User: The target is a DUF3151 domain-containing protein from Corynebacterium: MAEQIRHSRDLFGAEHPEVRLPQELASSIPAEGAAGAGTAQSRESLEAAVSENLKDSGAWAALAEVLLAEGQSVQAYACARTGYHRGLDALRGNGWRGTGPVPWDHEPNQGVLRAIGALVQTARALGEDDEVVRCLNLLHDCDPAAAPALGLDGSGKKADSKPISEPGATPPAES

The starting design is a 65-residue minibinder: MLSEEEIREIFEKAADNPWALDLLLVIFLMYRPPEEGKSSEEGDLEILRLWREVYRKHAKERGWF

Backbone model:
């Protein structure tokens, strides 16, 4: 299913190209962990940002983070996934083959890395543990510095978040 | 109001690639009208379930993640 992400070992350079996205793909929304960390944006502002550029993975990630903080975990998850897939398309369009370095310190890469981090957080909120593990591994494969820069701990929680024991374990209310 | 079957069919039509399917999930979650006797969270989970059925089918066939 997701084996394309971890295709081969690092001994084959052509299979693990480093990707540095071009500057025009830098997000309109700076990541909070970047040097000179950005200011929090309103939900309305972020909805406008994604509407103006549906490929802006950092804007999708920022929207997911705001929605998650508001308790809208399912909406946040959908936004994180959108940013994630748009970001992966951008990586693939620039030589990424499913694995290899995507350096965090290169600003245009921060949007997709933030979207992967948002997917970790939102998948965890929904109890999607396999997705959490897969996305944490992907983020680490891209750059081991990315999760710390995004403020994520090893479990995929924001370092500053309150402990939340399994509130999403409610069975479906389907009748 | 769209039925579950109609929503599923709309998701199926968008299943050419994963980001289009994700975006359609956003649209249904954030812009659907509220339903009487059902919390917004309950409605979100029902939409998510339908989306997951379509997503998992196509992800398996095409290697999405």
């Amino acid at each position: 299913m997701a084996e394309q992400i971890r295709h081969s070992r690092d001994l084959f350079g052509a299979e693990h190209p480093e990707v540095r996205l071009p500057q025009e793909l830098a997000s309109s929304i700076p990541a909070e962990g970047a040097a000179g960390a950005g200011t929090a944006q309103s939900r309305e502002s972020l909805e406008a940002a994604v509407s103006e550029n549906l490929k802006d993975s950092g804007a999708w990630a920022a929207l997911a983070e705001v929605l998650l903080a508001e308790g809208q975990s399912v909406q946040a998850y959908a936004c994180a996934r959108t940013g994630y897939h748009r970001g992966l398309d951008a990586l693939r369009g620039n030589g990424w083959r499913g694995t290899g370095p995507v350096p965090w310190d290169h600003e245009p890469n921060q949007g997709v890395l933030r979207a992967i981090g948002a997917l970790v957080q939102t998948a965890r909120a929904l109890g999607e543990d396999d997705e959490v593990v897969r996305c944490l591994n992907l983020l680490h494969d891209c750059d081991p510095a990315a999760a710390p820069a995004l403020g994520l701990d090893g479990s995929g929680k924001k370092a500053d978040s309150k402990p939340i024991s399994e509130p999403g374990a409610t069975p479906p209310a389907e009748s | 109001m769209l039925s579950e079957e109609e929503i599923r069919e709309i998701f199926e039509k968008a299943a050419d690639n994963p980001w289009a399917l994700d975006l359609l999930l956003v649209i249904f979650l954030m812009y659907r009208p509220p339903e009487e006797g059902k919390s917004s969270e309950e409605g979100d989970l029902e939409i998510l379930r339908l989306w997951r059925e379509v997503y998992r089918k196509h992800a398996k066939e095409r290697g999405w993640f």

Where does it sit?

Reply: Its second and third helices cover a mostly helical site, where the target's nonpolar W60, V74, Y77 and A78 are accompanied by polar E47, Q75, R81, H85 and E128. All structures and changes in binding here are predictions, not measurements.

User: What happens with binder mutations E to Q at position 42 and R to W at 62?

Reply: Predicted binding is weaker, so the starting design remains the baseline. Neither third-helix position steadily touches the target before or after, leaving the loss unexplained.

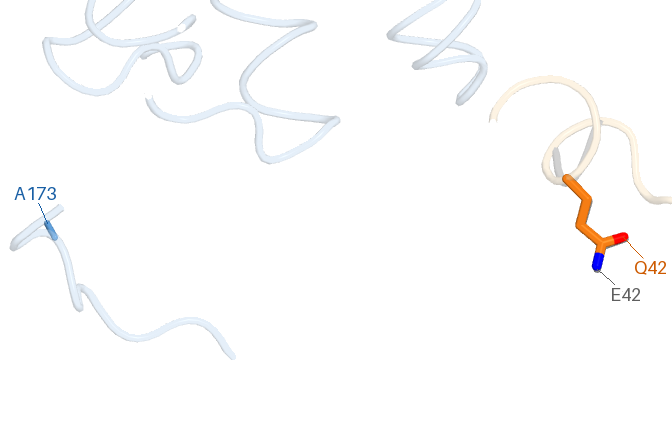
E to Q at position 42 is shown with target A173, with the old side chain gray, the new orange and target residues blue. Here and below, any dashes link polar atoms that lie close in one sampled model; the text counts only contacts that most of the models share.

User: And L to F at position 25 with M to R at 30?

Reply: This mutant ranks higher and becomes the baseline. On the second helix, F25 reaches target V74 and Y77 as well as leucine's partner, A78. R30 trades methionine's packing for a salt bridge to target E47 and a hydrogen bond to Q75, although binder D22 loses its salt bridge to target R81. Broader nonpolar coverage, charge pairing or both could be responsible.

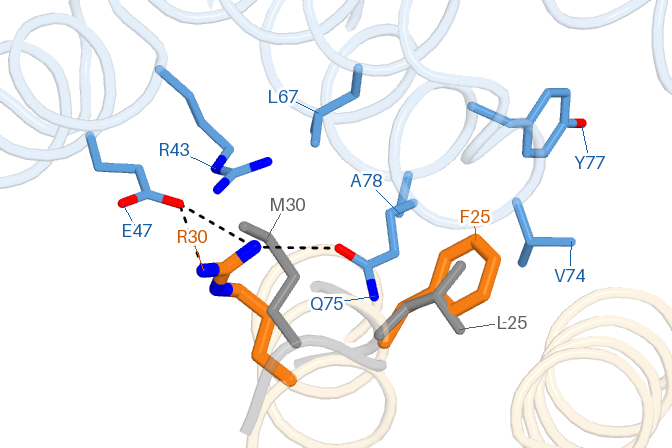
The mutations to F25 and R30 appear with target E47, V74, Q75, Y77 and A78.

User: What about V to L at position 26 and L to I at 29?

Reply: The predicted loss is large. Binder L26 extends beyond target A78 to W60 and C79, while I29 keeps leucine's partners, V74 and Q75. These contacts don't explain the drop, though the new shapes may fit poorly.

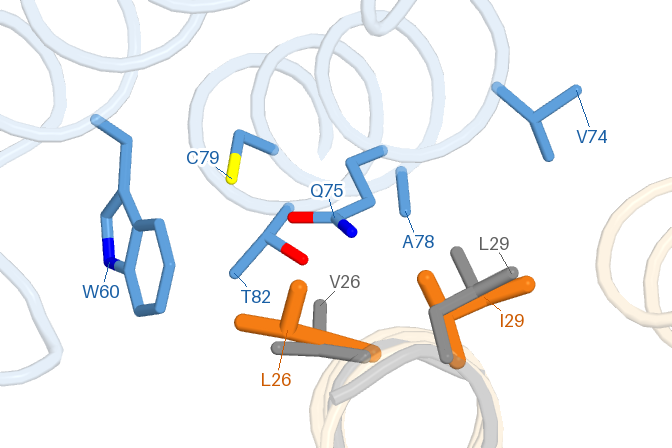
The mutations to L26 and I29 appear with target W60, V74, Q75, A78 and C79.

User: L to F at position 29 and F to K at 65?

Reply: This is expected to be a much weaker binder. F29 adds contact with target A78, and terminal K65, like the phenylalanine, only grazes the surface. Binder R30 loses its hydrogen bond to Q75, and R52 its packing against target E128. The ring at 29 may crowd its surroundings.

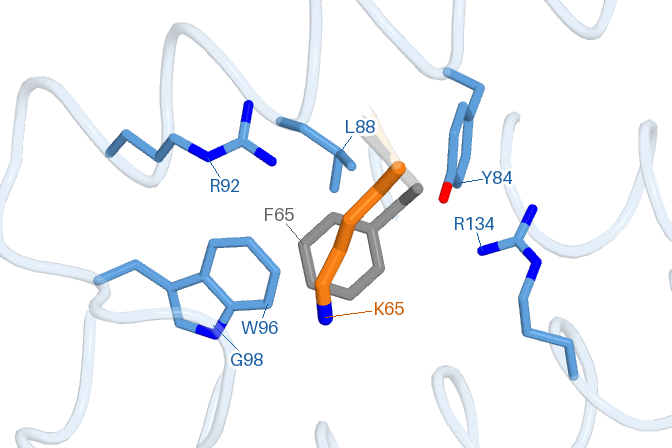
F to K at position 65 is shown with target Y84, L88, R92 and R134.

User: L to M at position 29, R to V at 30, L to K at 48 and F to E at 65?

Reply: The mutant ranks far lower and cannot be placed reliably on the target. Valine cannot keep the salt bridge to target E47, and lysine brings charge where binder L48 meets target V74 and Y77. Either might contribute.

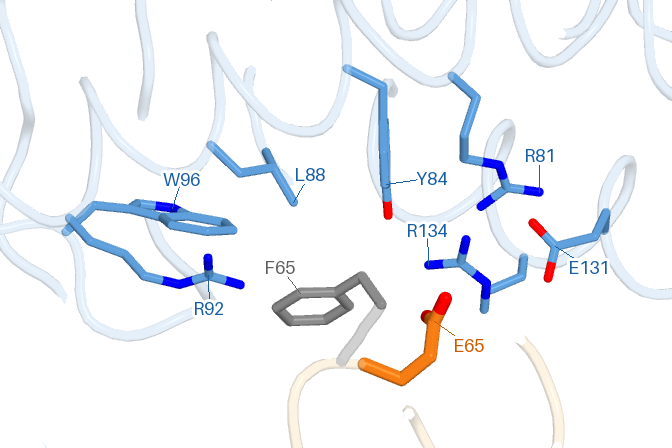
F to E at position 65 is overlaid on the baseline's pose, near target Y84, L88 and R134.

User: How about P to I at position 18 and L to W at 29?

Reply: Predicted binding is much weaker. I18 still touches target H85, but W29 keeps only Q75, losing V74. Binder L23 also leaves target W60, and R30 loses its hydrogen bond, suggesting that tryptophan is too bulky here.

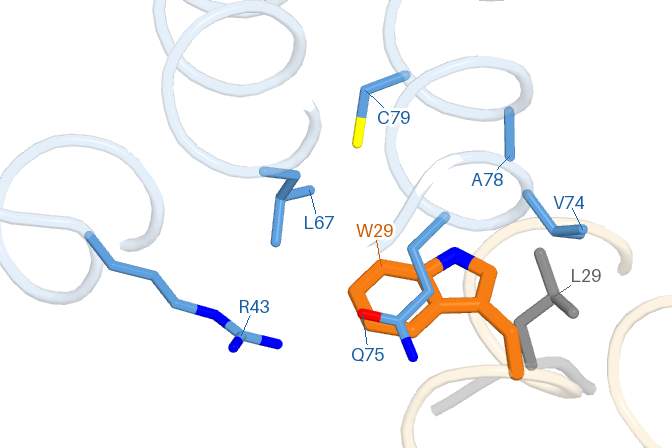
L to W at position 29 is shown with target V74, Q75 and A78.

User: P to D at position 18, R to K at 30, L to V at 48 and F to A at 65?

Reply: Together they are predicted to be very damaging, and the binding geometry is uncertain. Aspartate may not replace proline's packing against target H85, and the shorter valine may fall short of target V74 and Y77.

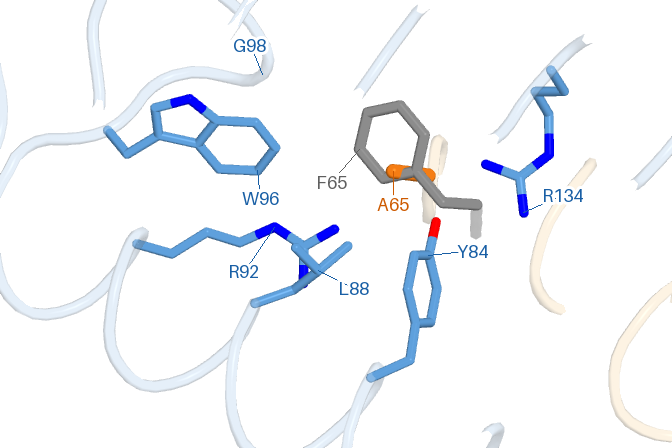
F to A at position 65 appears beside target Y84, L88 and R92.

User: R to Q at position 30 and R to E at 52?

Reply: That pair ranks lower. Q30 gives up arginine's links to target E47 and Q75. On the third helix, E52 puts a negative charge beside target E128, replacing a salt bridge with likely repulsion.

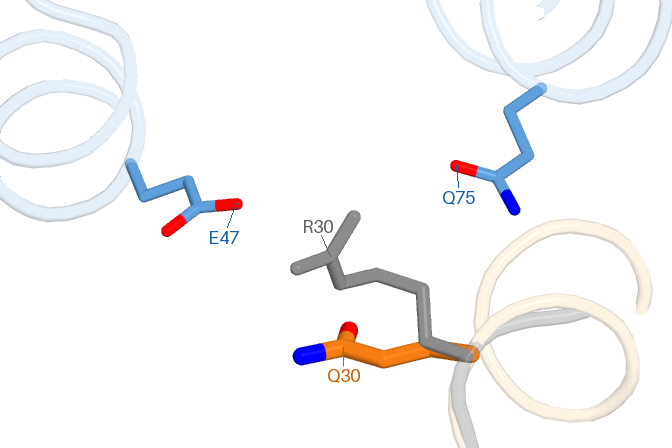
R to Q at position 30 is shown with target E47 and Q75.

User: P to D at position 18 with F to V at 25?

Reply: A large loss is predicted, with no dependable model of the complex. Valine probably cannot span target V74, Y77 and A78 as the ring does, but binder D18 may share the blame.

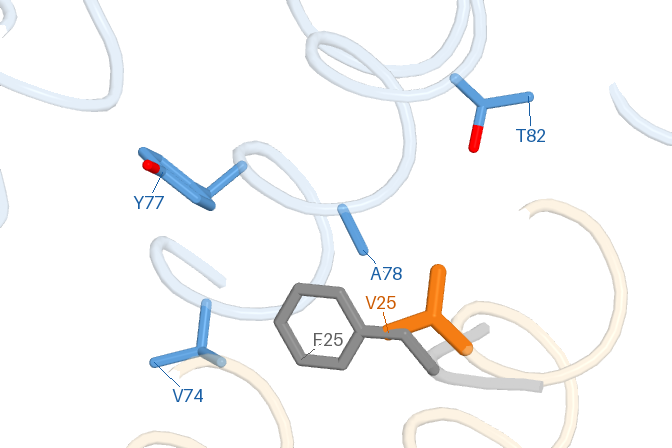
F to V at position 25 appears with target V74, Y77 and A78.

User: V to I at position 26 and L to K at 29?

Reply: Expected binding is far weaker, and the binder's placement is unresolved. Isoleucine adds bulk near target A78, while lysine could bury an unpaired charge against target V74.

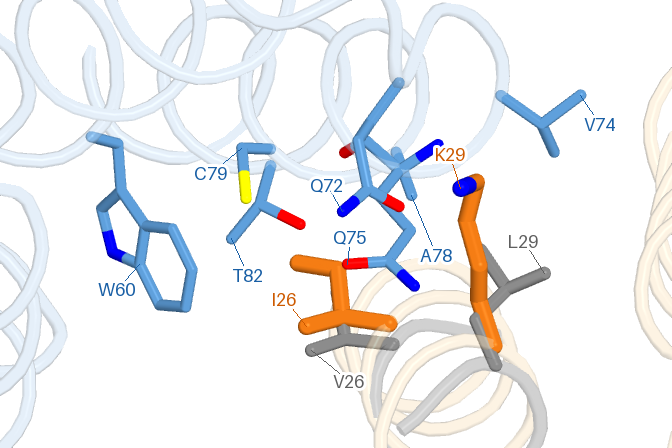
The mutations to I26 and K29 are overlaid on the baseline's pose, near target W60, V74, Q75 and A78.

User: S to N at position 40 and D to N at 44?

Reply: Predicted binding is stronger, and both third-helix mutations join the baseline. Position 40 has no lasting target contact either way, N44 touches target V74 as aspartate does, and binder R30 loses its hydrogen bond to Q75. Removing a charge beside a nonpolar residue may help, but the contacts don't settle it.

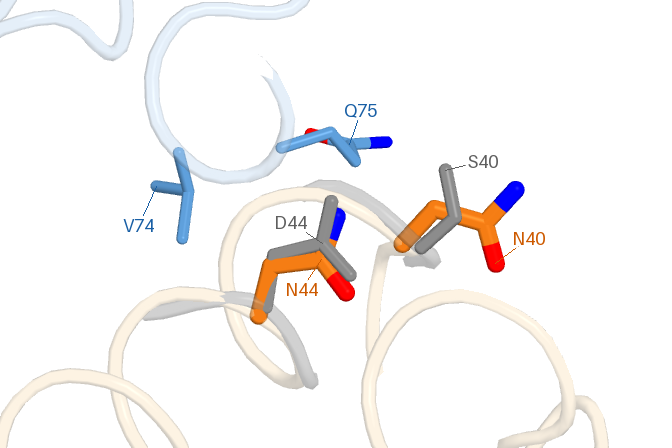
The mutations to N40 and N44 appear with target V74 and Q75.

User: W to Y at position 19, F to L at 25, L to K at 45 and R to M at 56?

Reply: This mutant ranks far lower. Y19 keeps target R86 but exchanges L54 for a hydrogen bond to D89. L25 retains only target A78, K45 loosens leucine's contact with V74, and position 56 stays unengaged. Binder D22 and W51 lose packing too, so thinner coverage is a plausible cause.

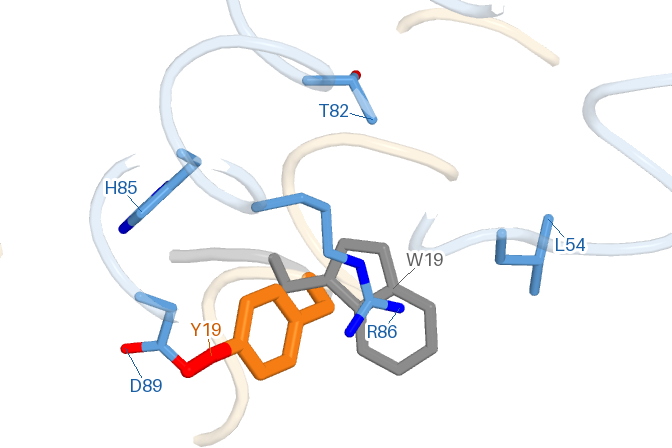
W to Y at position 19 is shown with target L54, R86 and D89.

User: F to L at position 25, R to S at 30, E to I at 41 and R to G at 52?

Reply: The combination is predicted to be highly damaging and yields no trustworthy pose. Binder E41 has no steady partner to lose, but the ring at 25 and the arginines pairing with target E47 and E128 all disappear, which probably matters.

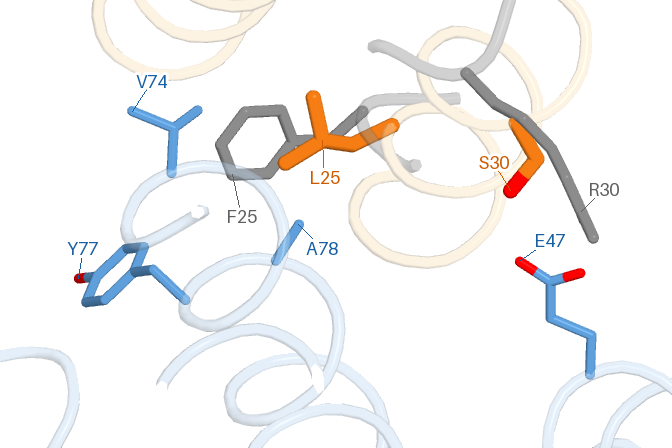
The mutations to L25 and S30 appear with target E47, V74, Y77 and A78.

User: R to H at position 62 and F to P at 65?

Reply: This is expected to be a weaker binder. P65 rests against target Y84, which phenylalanine only brushes, and position 62 still lacks a steady partner. Binder D22 regains its salt bridge to target R81, but Y55 loses its hydrogen bond to target H85. These mixed changes offer no clear explanation.

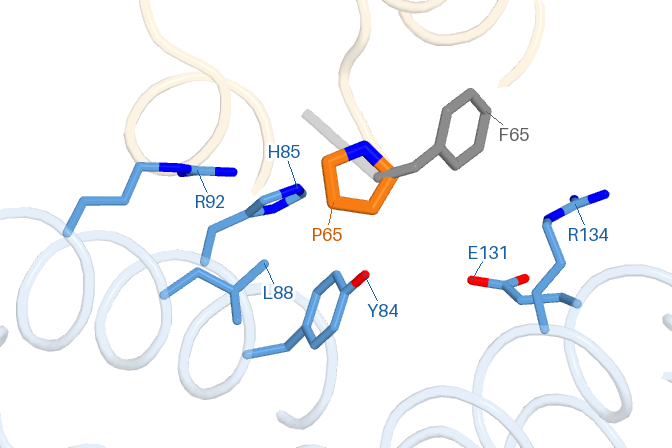
F to P at position 65 is shown with target Y84, H85 and L88.

User: I to F at position 10, P to E at 33, W to Y at 51 and F to P at 65?

Reply: The set is predicted to be advantageous and becomes the baseline. Y51 replaces tryptophan's packing against target Y77 and R81 with a hydrogen bond to R81, and P65 settles against target L88. First-helix position 10 and loop position 33 make no steady target contact before or after. Tyrosine's hydroxyl may suit the arginine, but no mutation can be credited alone.

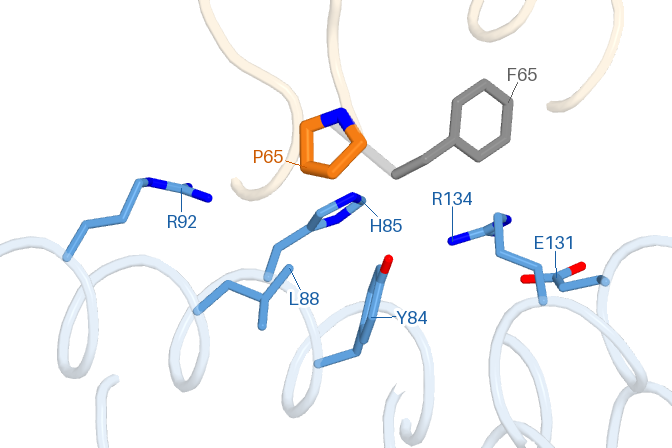
F to P at position 65 appears with target Y84, L88 and R92.

User: N to E at position 17 and L to I at 50?

Reply: Both together are predicted to be tolerated, ranking about level, so the baseline stays. Neither loop position 17 nor third-helix position 50 engages the target in either design.

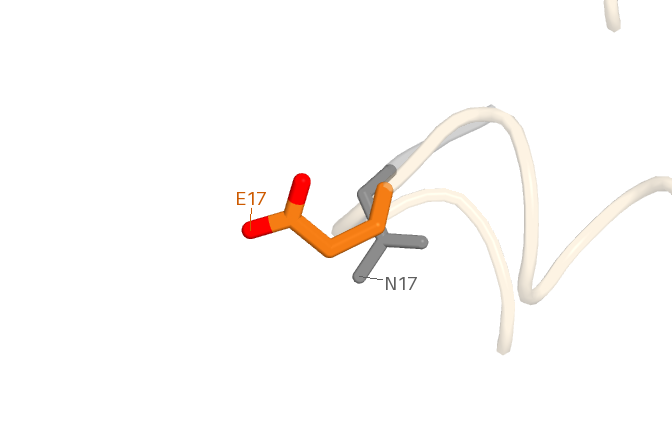
N to E at position 17 is shown with no target residue close enough to draw.

User: D to H at position 22, F to I at 25, N to V at 44 and R to F at 52?

Reply: Predicted binding is far weaker, with no reliable arrangement of the complex. Likely costs include D22's hydrogen bond to target H85, F25's broad packing and R52's salt bridge to target E128. Valine's effect beside target V74 is unknown.

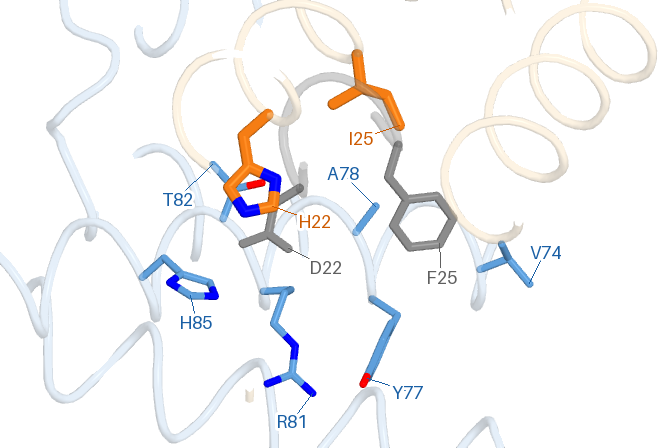
The mutations to H22 and I25 appear with target Y77, A78, R81 and H85.

User: Which design is best overall, and what does this target want?

Reply: The best ranks far above the start: MLSEEEIREFFEKAADNPWALDLLFVIFLRYREPEEGKSNEEGNLEILRLYREVYRKHAKERGWP

It carries forward F10, F25, R30, E33, N40, N44, Y51 and P65.

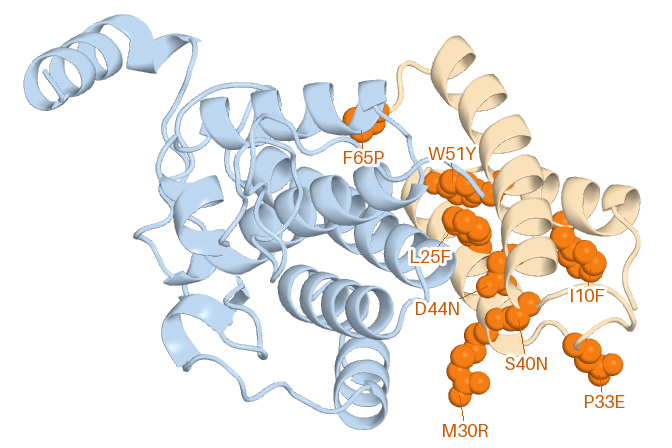
The final complex shows the target pale blue and the binder pale orange, with mutated side chains as orange spheres.

The predictions favor a closely fitted nonpolar center: an aromatic ring at binder position 25, valine at 26 and leucines at 23, 29 and 48, covering target W60, V74, Y77 and A78. Around it, they favor binder R30 facing target E47, and R52, joined by R56 in the best design, facing E128. Binder D22, Y51 and Y55 supply hydrogen bonds around target R81 and H85, with neutral N44 beside target V74.

They argue against shrinking F25, replacing L29, putting charge into the nonpolar patch, or removing the salt-bridging arginines. Because the mutations come in groups, each single-position preference remains an inference.